Side chains at the interface between a nanobody and a ribonuclease P protein

A phenylalanine on a loop of the target, a bacterial ribonuclease P protein component, presented its aromatic ring to a nanobody binder. Nearby lay strands carrying valine, isoleucine and arginine, and helices mixing polar and nonpolar side chains. All structures and outcomes described here were unverified predictions from a structural model.

Target sequence: MIAKKHRFYGQGGIRYINRKGSTVRGSLFTVRYVPNKRPASYRAAVVVSKKVTKSAPKRNRIRRRLYELMRTEMGARVLGYDIVIIVFSDKLATMPPQELKAHLSEVLAQVGATS

Starting nanobody: QVQLVESGGGLVQPGGSLRLSCAASGSISSLTRLGWYRQAPGKQRELVAHIDSDGRTNYADSVKGRFTISRDNAKNTVYLQMNSLKPEDTAVYYCNEFFVLPGYYGSFGGILELSWGQGTQVTVSS

Co-folded model of the target and the binder:
């Protein structure tokens, strides 16, 4: 899990990201993001619905794997943004770590790239 | 990404009918809903109808019984059949794709809007 200061949460955040945010689509997940006022920080949420998989252990594993990558390697790529990672595939629970990192890196590289 | 293109708007007399189409270019997830919003002059945009990939529908009270949303998954297209049109249905109609957030995620239980179309005008006037 990532530190509390990096957690994206609350109704105000979701309303703001709907109004001002942008979307980057990947094959296995989508990222909705919005600029924040904290150029040296970010916040993130990982959303995995039961429609992705009915297995709560798998959903929790997907969240843990993505949050750990954000904590250890990927957060620096999204400084100045708040993001929501919407998972569409349960492959993220079991795919090799290097492959997961490549997918996340590819999508996050597009955060902040306009038009 | 995904582009949504609406069509089928126009001018129609009260009591008439129109059929709106929304074609999606690109992949639409089976986990999102497609829907129609409308915005009348001077009013806030409101949700009219939406449908998931399994065909489950929901309608605003103001259009129940008059409007029917349907979906062709093979064509990535959603339709809005609008019957018994009234002057208060006059608005720009927008297609969108959204994700329903799980209720356990915080206390806000809401939607995350992913894509919008440019809109199509529907005018109901004598």
């Amino acid at each position: 899990m990532i530190a509390k200061k990096h957690r994206f949460y609350g109704q105000g955040g979701i309303r703001y990201i709907n109004r001002k945010g942008s979307t980057v689509r990947g094959s296995l997940f989508t990222v909705r993001y919005v600029p924040n006022k904290r150029p040296a920080s970010y916040r993130a949420a990982v959303v995995v619905s039961k429609k992705v998989t009915k297995s709560a252990p798998k959903r929790n594993r997907i969240r843990r794997r993505l949050y750990e990558l954000m904590r250890t390697e990927m957060g620096a790529r999204v400084l100045g943004y708040d993001i929501v990672i919407i998972v569409f595939s349960d492959k993220l629970a079991t795919m090799p770590p290097q492959e997961l990192k490549a997918h996340l890196s590819e999508v996050l590289a597009q955060v902040g790239a306009t038009s | 990404q995904v582009q949504l293109v609406e069509s089928g708007g126009g001018l129609v007399q009260p009591g008439g009918s129109l059929r709106l189409s929304c074609a999606a270019s690109g992949s639409i997830s089976s986990l999102t809903r497609l829907g129609w919003y409308r915005q009348a002059p001077g009013k806030q945009r409101e949700l009219v109808a939406h449908i998931d990939s399994d065909g489950r529908t929901n309608y605003a009270d103001s259009v129940k019984g008059r409007f029917t949303i349907s979906r062709d998954n093979a064509k990535n297209t959603v339709y809005l059949q609008m019957n018994s049109l009234k002057p208060e249905d006059t608005a720009v109609y927008y297609c969108n794709e959204f994700f329903v957030l799980p209720g356990y995620y915080g206390s806000f239980g809401g939607i995350l809007e992913l894509s919008w179309g440019q809109g199509t005008q529907v005018t109901v006037s004598s």

Numbering ran sequentially along each chain, without an antibody scheme. The binder's CDR1 loop rested on that phenylalanine, target Phe88, while CDR3 spread across the strands and an adjoining helix. Every mutation was in the binder, and each mutant was compared with the template, the best design up to that point.

The first mutant carried Leu101Trp, Leu112Lys, Glu113Asn and Leu114Phe, and predicted binding fell far below the template's. No reliable binding arrangement emerged. In CDR3, Leu101 had lain against target Ile14 and Val47, and Leu112 against target Arg32, Val84 and Ile86. Tryptophan may have crowded the first patch, while lysine would have brought positive charge beside an arginine.

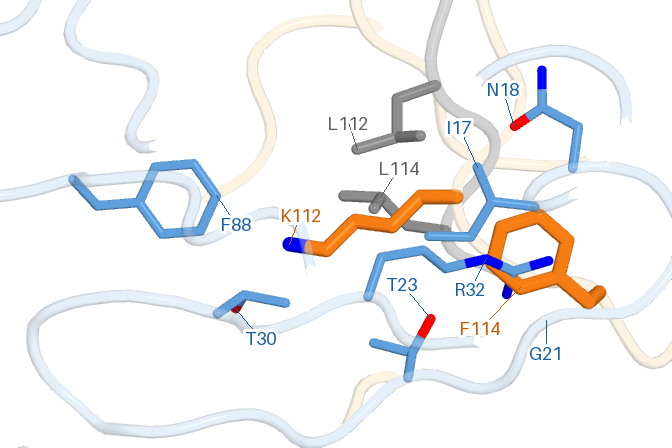
Leu114Phe and Leu112Lys near target Thr23 and Arg32, with old side chains gray, new ones orange and target residues blue. Throughout, dashed lines are the polar contacts of just the one model drawn; the text follows the consensus of the predictions, so the two can differ.

For Leu101Trp with Phe108Thr, predicted binding deteriorated sharply, and the model could not place the binder with confidence. Both original side chains had touched target Ile14. Enlarging one while making the other small and polar probably spoiled the fit around that hydrophobic helix residue.

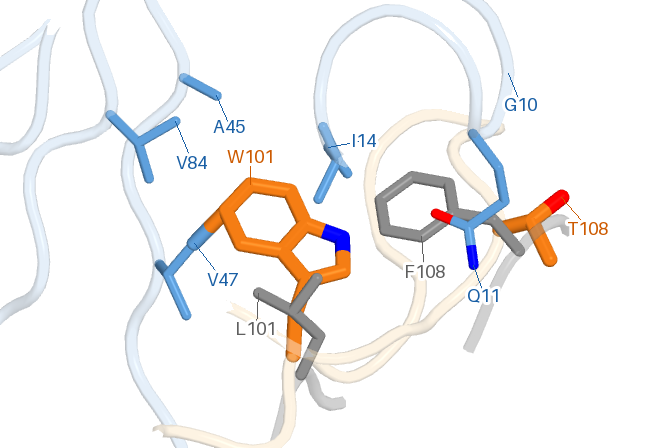
Leu101Trp and Phe108Thr with target Ile14 and Val47.

Once Glu97Ile, Tyr104Leu, Leu112Ser and Leu114Ile were made, the binder was predicted to grip far more loosely, with no dependable pose. Isoleucine could not replace Glu97's salt bridge to target Arg25, leucine lacked the hydroxyl of Tyr104, which had hydrogen-bonded to target Arg63, and serine offered little to target Val84 and Ile86. The separate costs could not be resolved.

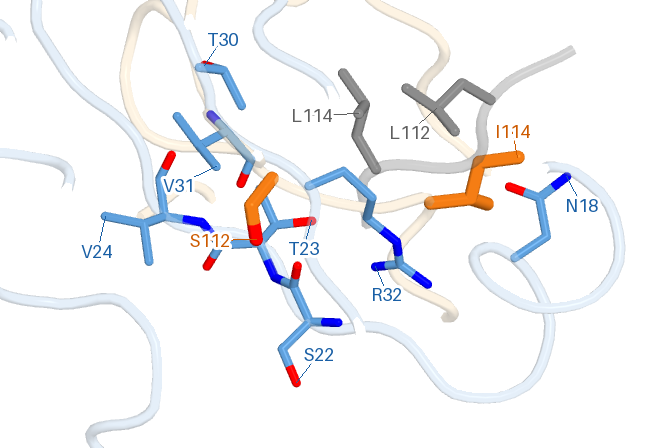
Leu112Ser and Leu114Ile near target Thr23 and Arg32.

Asn58Gly and Ile111Leu took predicted binding down. Position 58, in CDR2, had no lasting contact before or after, and Leu111 kept the backbone hydrogen bond to target Asn18. Elsewhere, binder Tyr104 lost its bond to target Arg63, suggesting an indirect shift in CDR3.

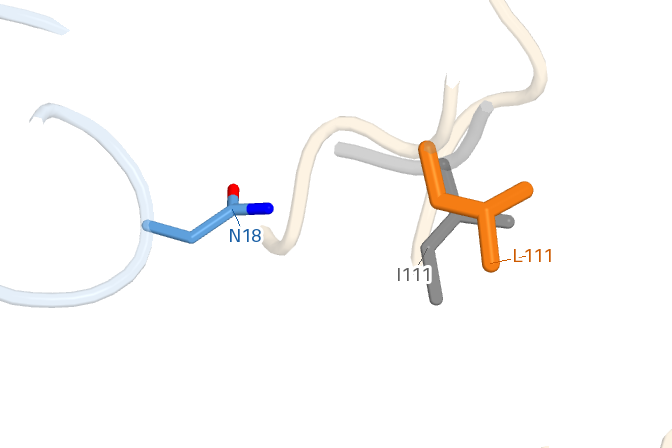
Ile111Leu beside target Asn18.

With Leu31Ile, Phe99Ile, Tyr104Phe and Leu114His, modelled binding was much poorer and the pose became uncertain. Leu31 had leaned on target Lys51 and Phe88, and Phe99 had spanned target Val47, Ile86 and Phe88. Isoleucine is also hydrophobic, but it branches close to the backbone and may not have covered the same surfaces.

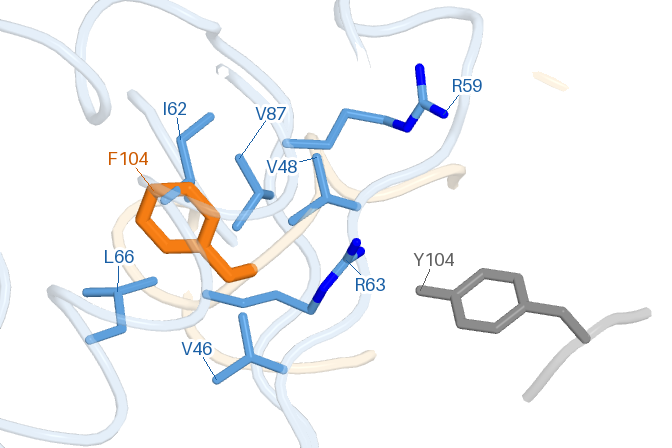
Tyr104Phe near target Arg59 and Arg63.

After Leu31Asp, Thr32Ser, Phe99Leu and Leu112Met, the predicted grip was far weaker, and no convincing complex formed. Binder residues 31, 32 and 99 had all met target Phe88. Adding a charge, removing a methyl group and giving up an aromatic ring plausibly left it with poor nonpolar cover.

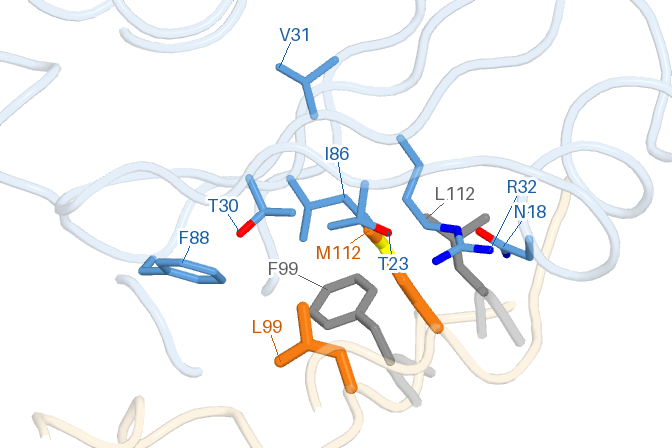
Leu112Met and Phe99Leu with target Arg32, Ile86 and Phe88.

Thr32Ser with Leu101Phe sent predicted binding steeply down, leaving the binder's position unresolved. Serine lacked the methyl group of Thr32, which had sat against target Phe88. Phenylalanine, like tryptophan earlier, may have been too bulky for Leu101's place on target Ile14 and Val47, although neither ring was tested alone.

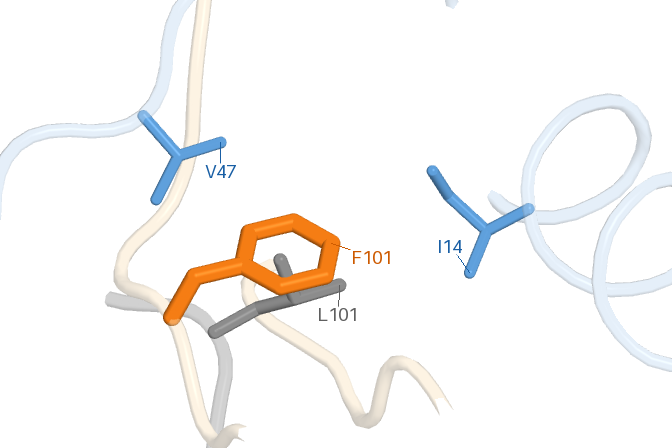
Leu101Phe against target Ile14 and Val47.

For Asp52Val and Phe99Asp, computed binding worsened greatly, with no trustworthy pose. Asp52, in CDR2, had only grazed target Lys51, whereas Phe99 had lain in the middle of the hydrophobic patch. It was the likelier cause, since burying a carboxylate against target Val47, Ile86 and Phe88 would strip it of water without supplying a partner.

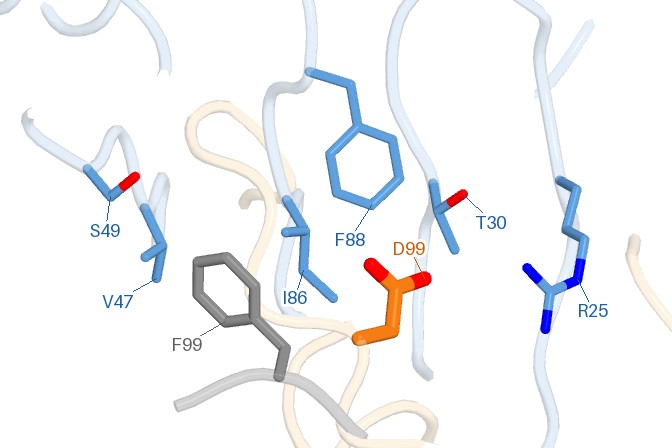
Phe99Asp facing target Val47, Ile86 and Phe88.

Once Phe108Ile and Ile111Leu were introduced, the binder was expected to hold more loosely than the template. The smaller Ile108 gave up the contact with target Ile14, while Leu111 still bonded to target Asn18 through its backbone. The link from binder Tyr104 to target Arg63 vanished again, casting suspicion on the recurring Ile111Leu without isolating it.

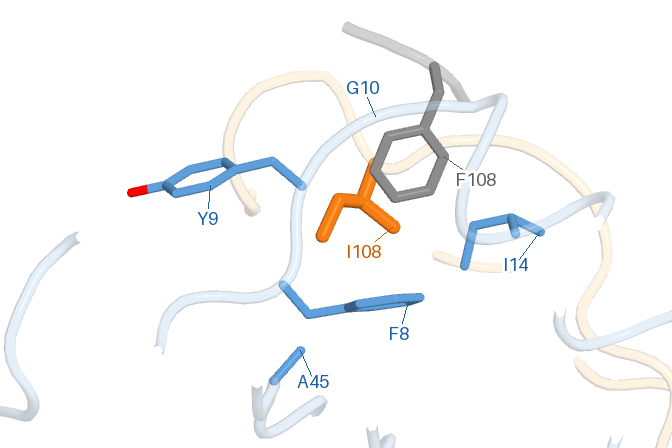
Phe108Ile near target Tyr9 and Ile14.

Arg56Thr, Thr57Ala, Gly106Asn and Glu113Val took predicted binding up, and this mutant became the template. The two CDR2 positions stayed clear of the target, and Asn106 just brushed target Gln11. Val113 preserved glutamate's backbone hydrogen bonds to target Asn18 and Arg32 and its packing on Asn18, so those contacts needed no negative charge.

Elsewhere, binder Trp116 gained a hydrogen bond to the backbone of target Asn18, and Phe99 reached target Ser49, while Ser29 left target Phe88. The binder may have settled into a better position, but no single mutation could be credited.

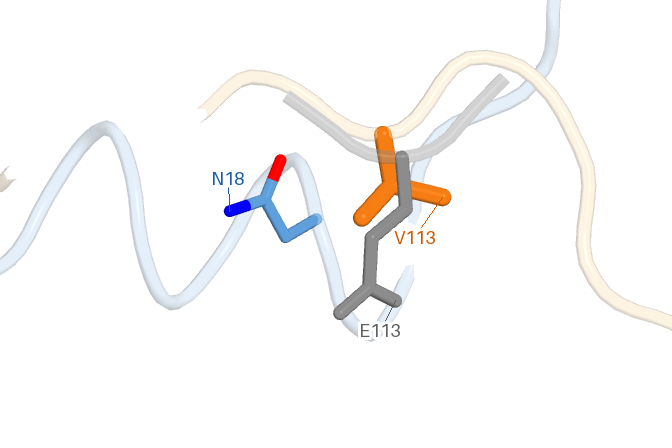
Glu113Val beside target Asn18.

With Phe98Leu and Tyr105Trp, predicted binding improved, and both were carried forward. Position 98 made no sustained contact in either form. Tyr105 had lain along target Ala45, Val46 and Val47, hydrogen-bonding to the Val46 backbone, and tryptophan kept none of this. Binder Tyr104 also parted from target Arg63, Phe99 left target Ser49, and binder Arg33 approached the like-charged target Lys51.

In return, binder Ser29 regained target Phe88 and Trp116 settled against target Asn18. These contacts did not readily explain the gain, but they showed that the Arg63 bond was dispensable in this design.

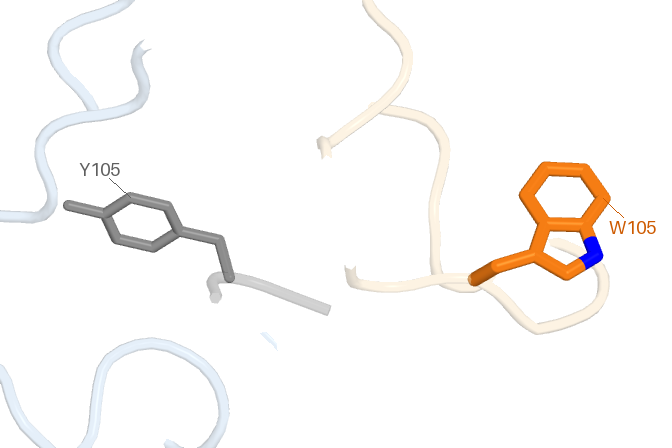
Tyr105Trp, with no target residue close enough to be drawn.

After Leu31Ile and Val113Gln, the binder was predicted to grip far less tightly and could not be placed reliably. Glutamine resembles the glutamate that had once served at position 113 beside target Asn18. Suspicion therefore fell more on Leu31Ile, which reshaped the side chain resting on target Lys51 and Phe88.

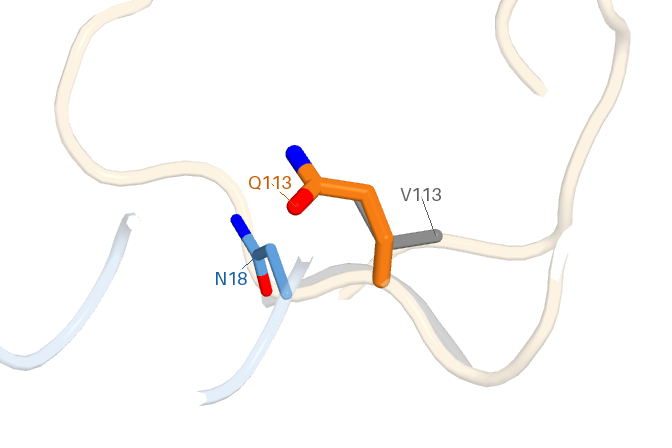
Val113Gln beside target Asn18.

Leu31Gly, Phe99Asn, Tyr104Trp and Ser115Thr lowered predicted binding drastically, with no settled pose. Glycine removed a side chain from target Phe88, and asparagine put a polar amide on target Val47 and Ile86, both likely costs. Tyr104 had no stable contact to lose in this template, though threonine may have disturbed Ser115's hydrogen bond to target Arg25.

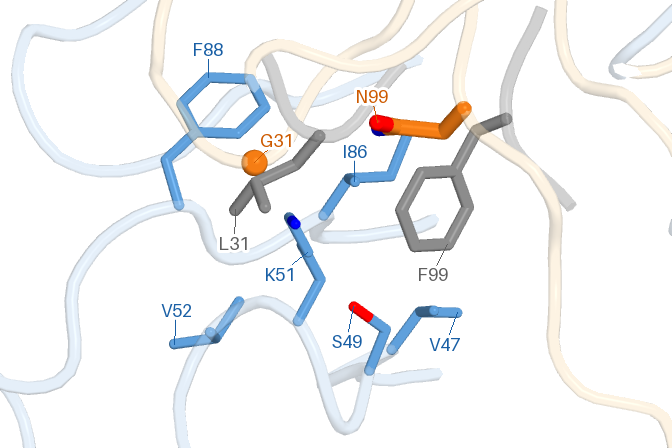
Phe99Asn and Leu31Gly around target Val47, Lys51 and Phe88.

For Val100Pro and Gly109Thr, modelled binding improved, giving a new template. Position 100 remained off the target, and position 109 traded a glancing touch on target Ile14 for one on Gln11. Binder Tyr104 now lay against target Ile14, and binder Arg33 drew away from target Lys51. Proline restricts the backbone and threonine is less flexible than glycine, so the pair may have steadied CDR3 in a useful shape.

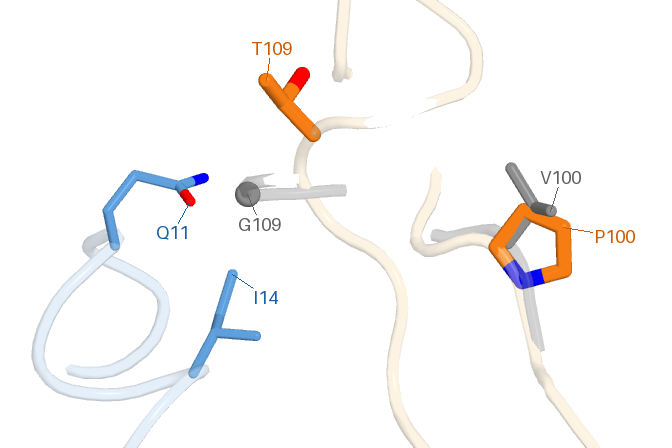
Gly109Thr and Val100Pro with target Gln11 and Ile14.

Once Leu112Glu and Val113Ile were made, the expected grip was far looser, and the model found no convincing complex. Valine to isoleucine was a small change beside target Asn18. Glutamate might have paired with target Arg32, but it would also have set a charge against target Val84 and Ile86, where leucine's hydrocarbon probably mattered more.

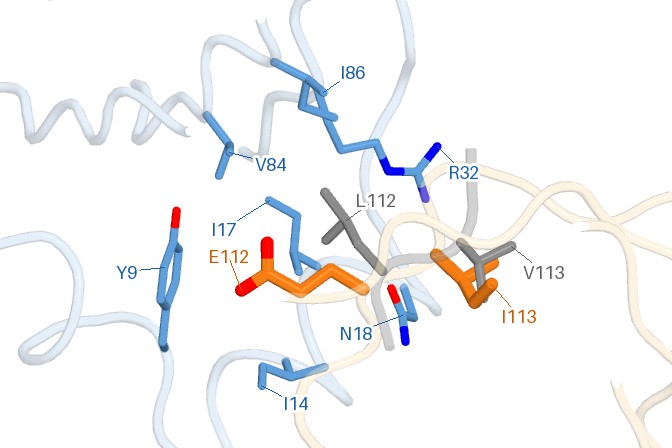
Leu112Glu and Val113Ile near target Asn18, Arg32, Val84 and Ile86.

Leu31Tyr, Phe99Asp, Ile111Leu and Leu114Glu brought predicted binding far below the template's, again without a secure pose. Aspartate once more replaced the ring covering target Val47, Ile86 and Phe88, and tyrosine may have crowded target Lys51 and Phe88. Positions 111 and 114 had bonded to target Asn18 and Thr23 through the backbone, so their part was harder to judge.

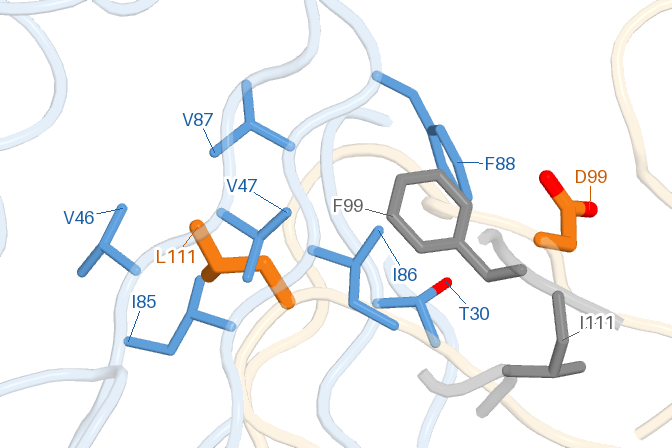
Ile111Leu and Phe99Asp, with target Val47, Ile86 and Phe88.

The best design overall combined Arg56Thr, Thr57Ala, Phe98Leu, Val100Pro, Tyr105Trp, Gly106Asn, Gly109Thr and Glu113Val. It was predicted to bind far better than the starting nanobody, through a confidently modelled interface.

Final nanobody: QVQLVESGGGLVQPGGSLRLSCAASGSISSLTRLGWYRQAPGKQRELVAHIDSDGTANYADSVKGRFTISRDNAKNTVYLQMNSLKPEDTAVYYCNELFPLPGYWNSFTGILVLSWGQGTQVTVSS

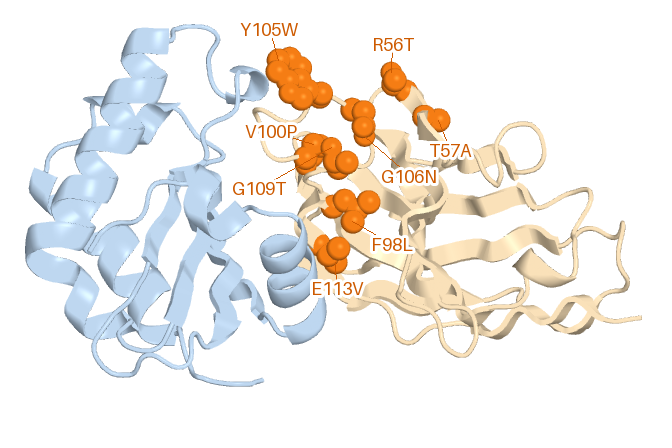
The whole final complex, with the target pale blue, the binder pale orange and side chains that differ from the start as orange spheres.

The predictions favored a closely fitted hydrophobic core: binder Leu31 and Thr32 on target Phe88, aromatic Phe99 across target Val47, Ile86 and Phe88, Leu101 on target Ile14 and Val47, and Leu112 on target Arg32, Val84 and Ile86. Every mutant that altered this core fared far worse in the model, though each carried more than one mutation.

Around the core, the favored designs kept acidic Glu97 and the hydroxyl-bearing Ser115 on target Arg25, and binder residues 111, 113 and 114 made backbone hydrogen bonds to target Asn18, Arg32 and Thr23. Isoleucine appeared preferable to leucine at 111. The predictions argued against charged or polar groups on the hydrophobic patch, larger rings at 101 and reshaping Leu31. They favored leaving the core intact and varying nearby loop positions, where gains seemed to come from how the existing side chains were presented to the target.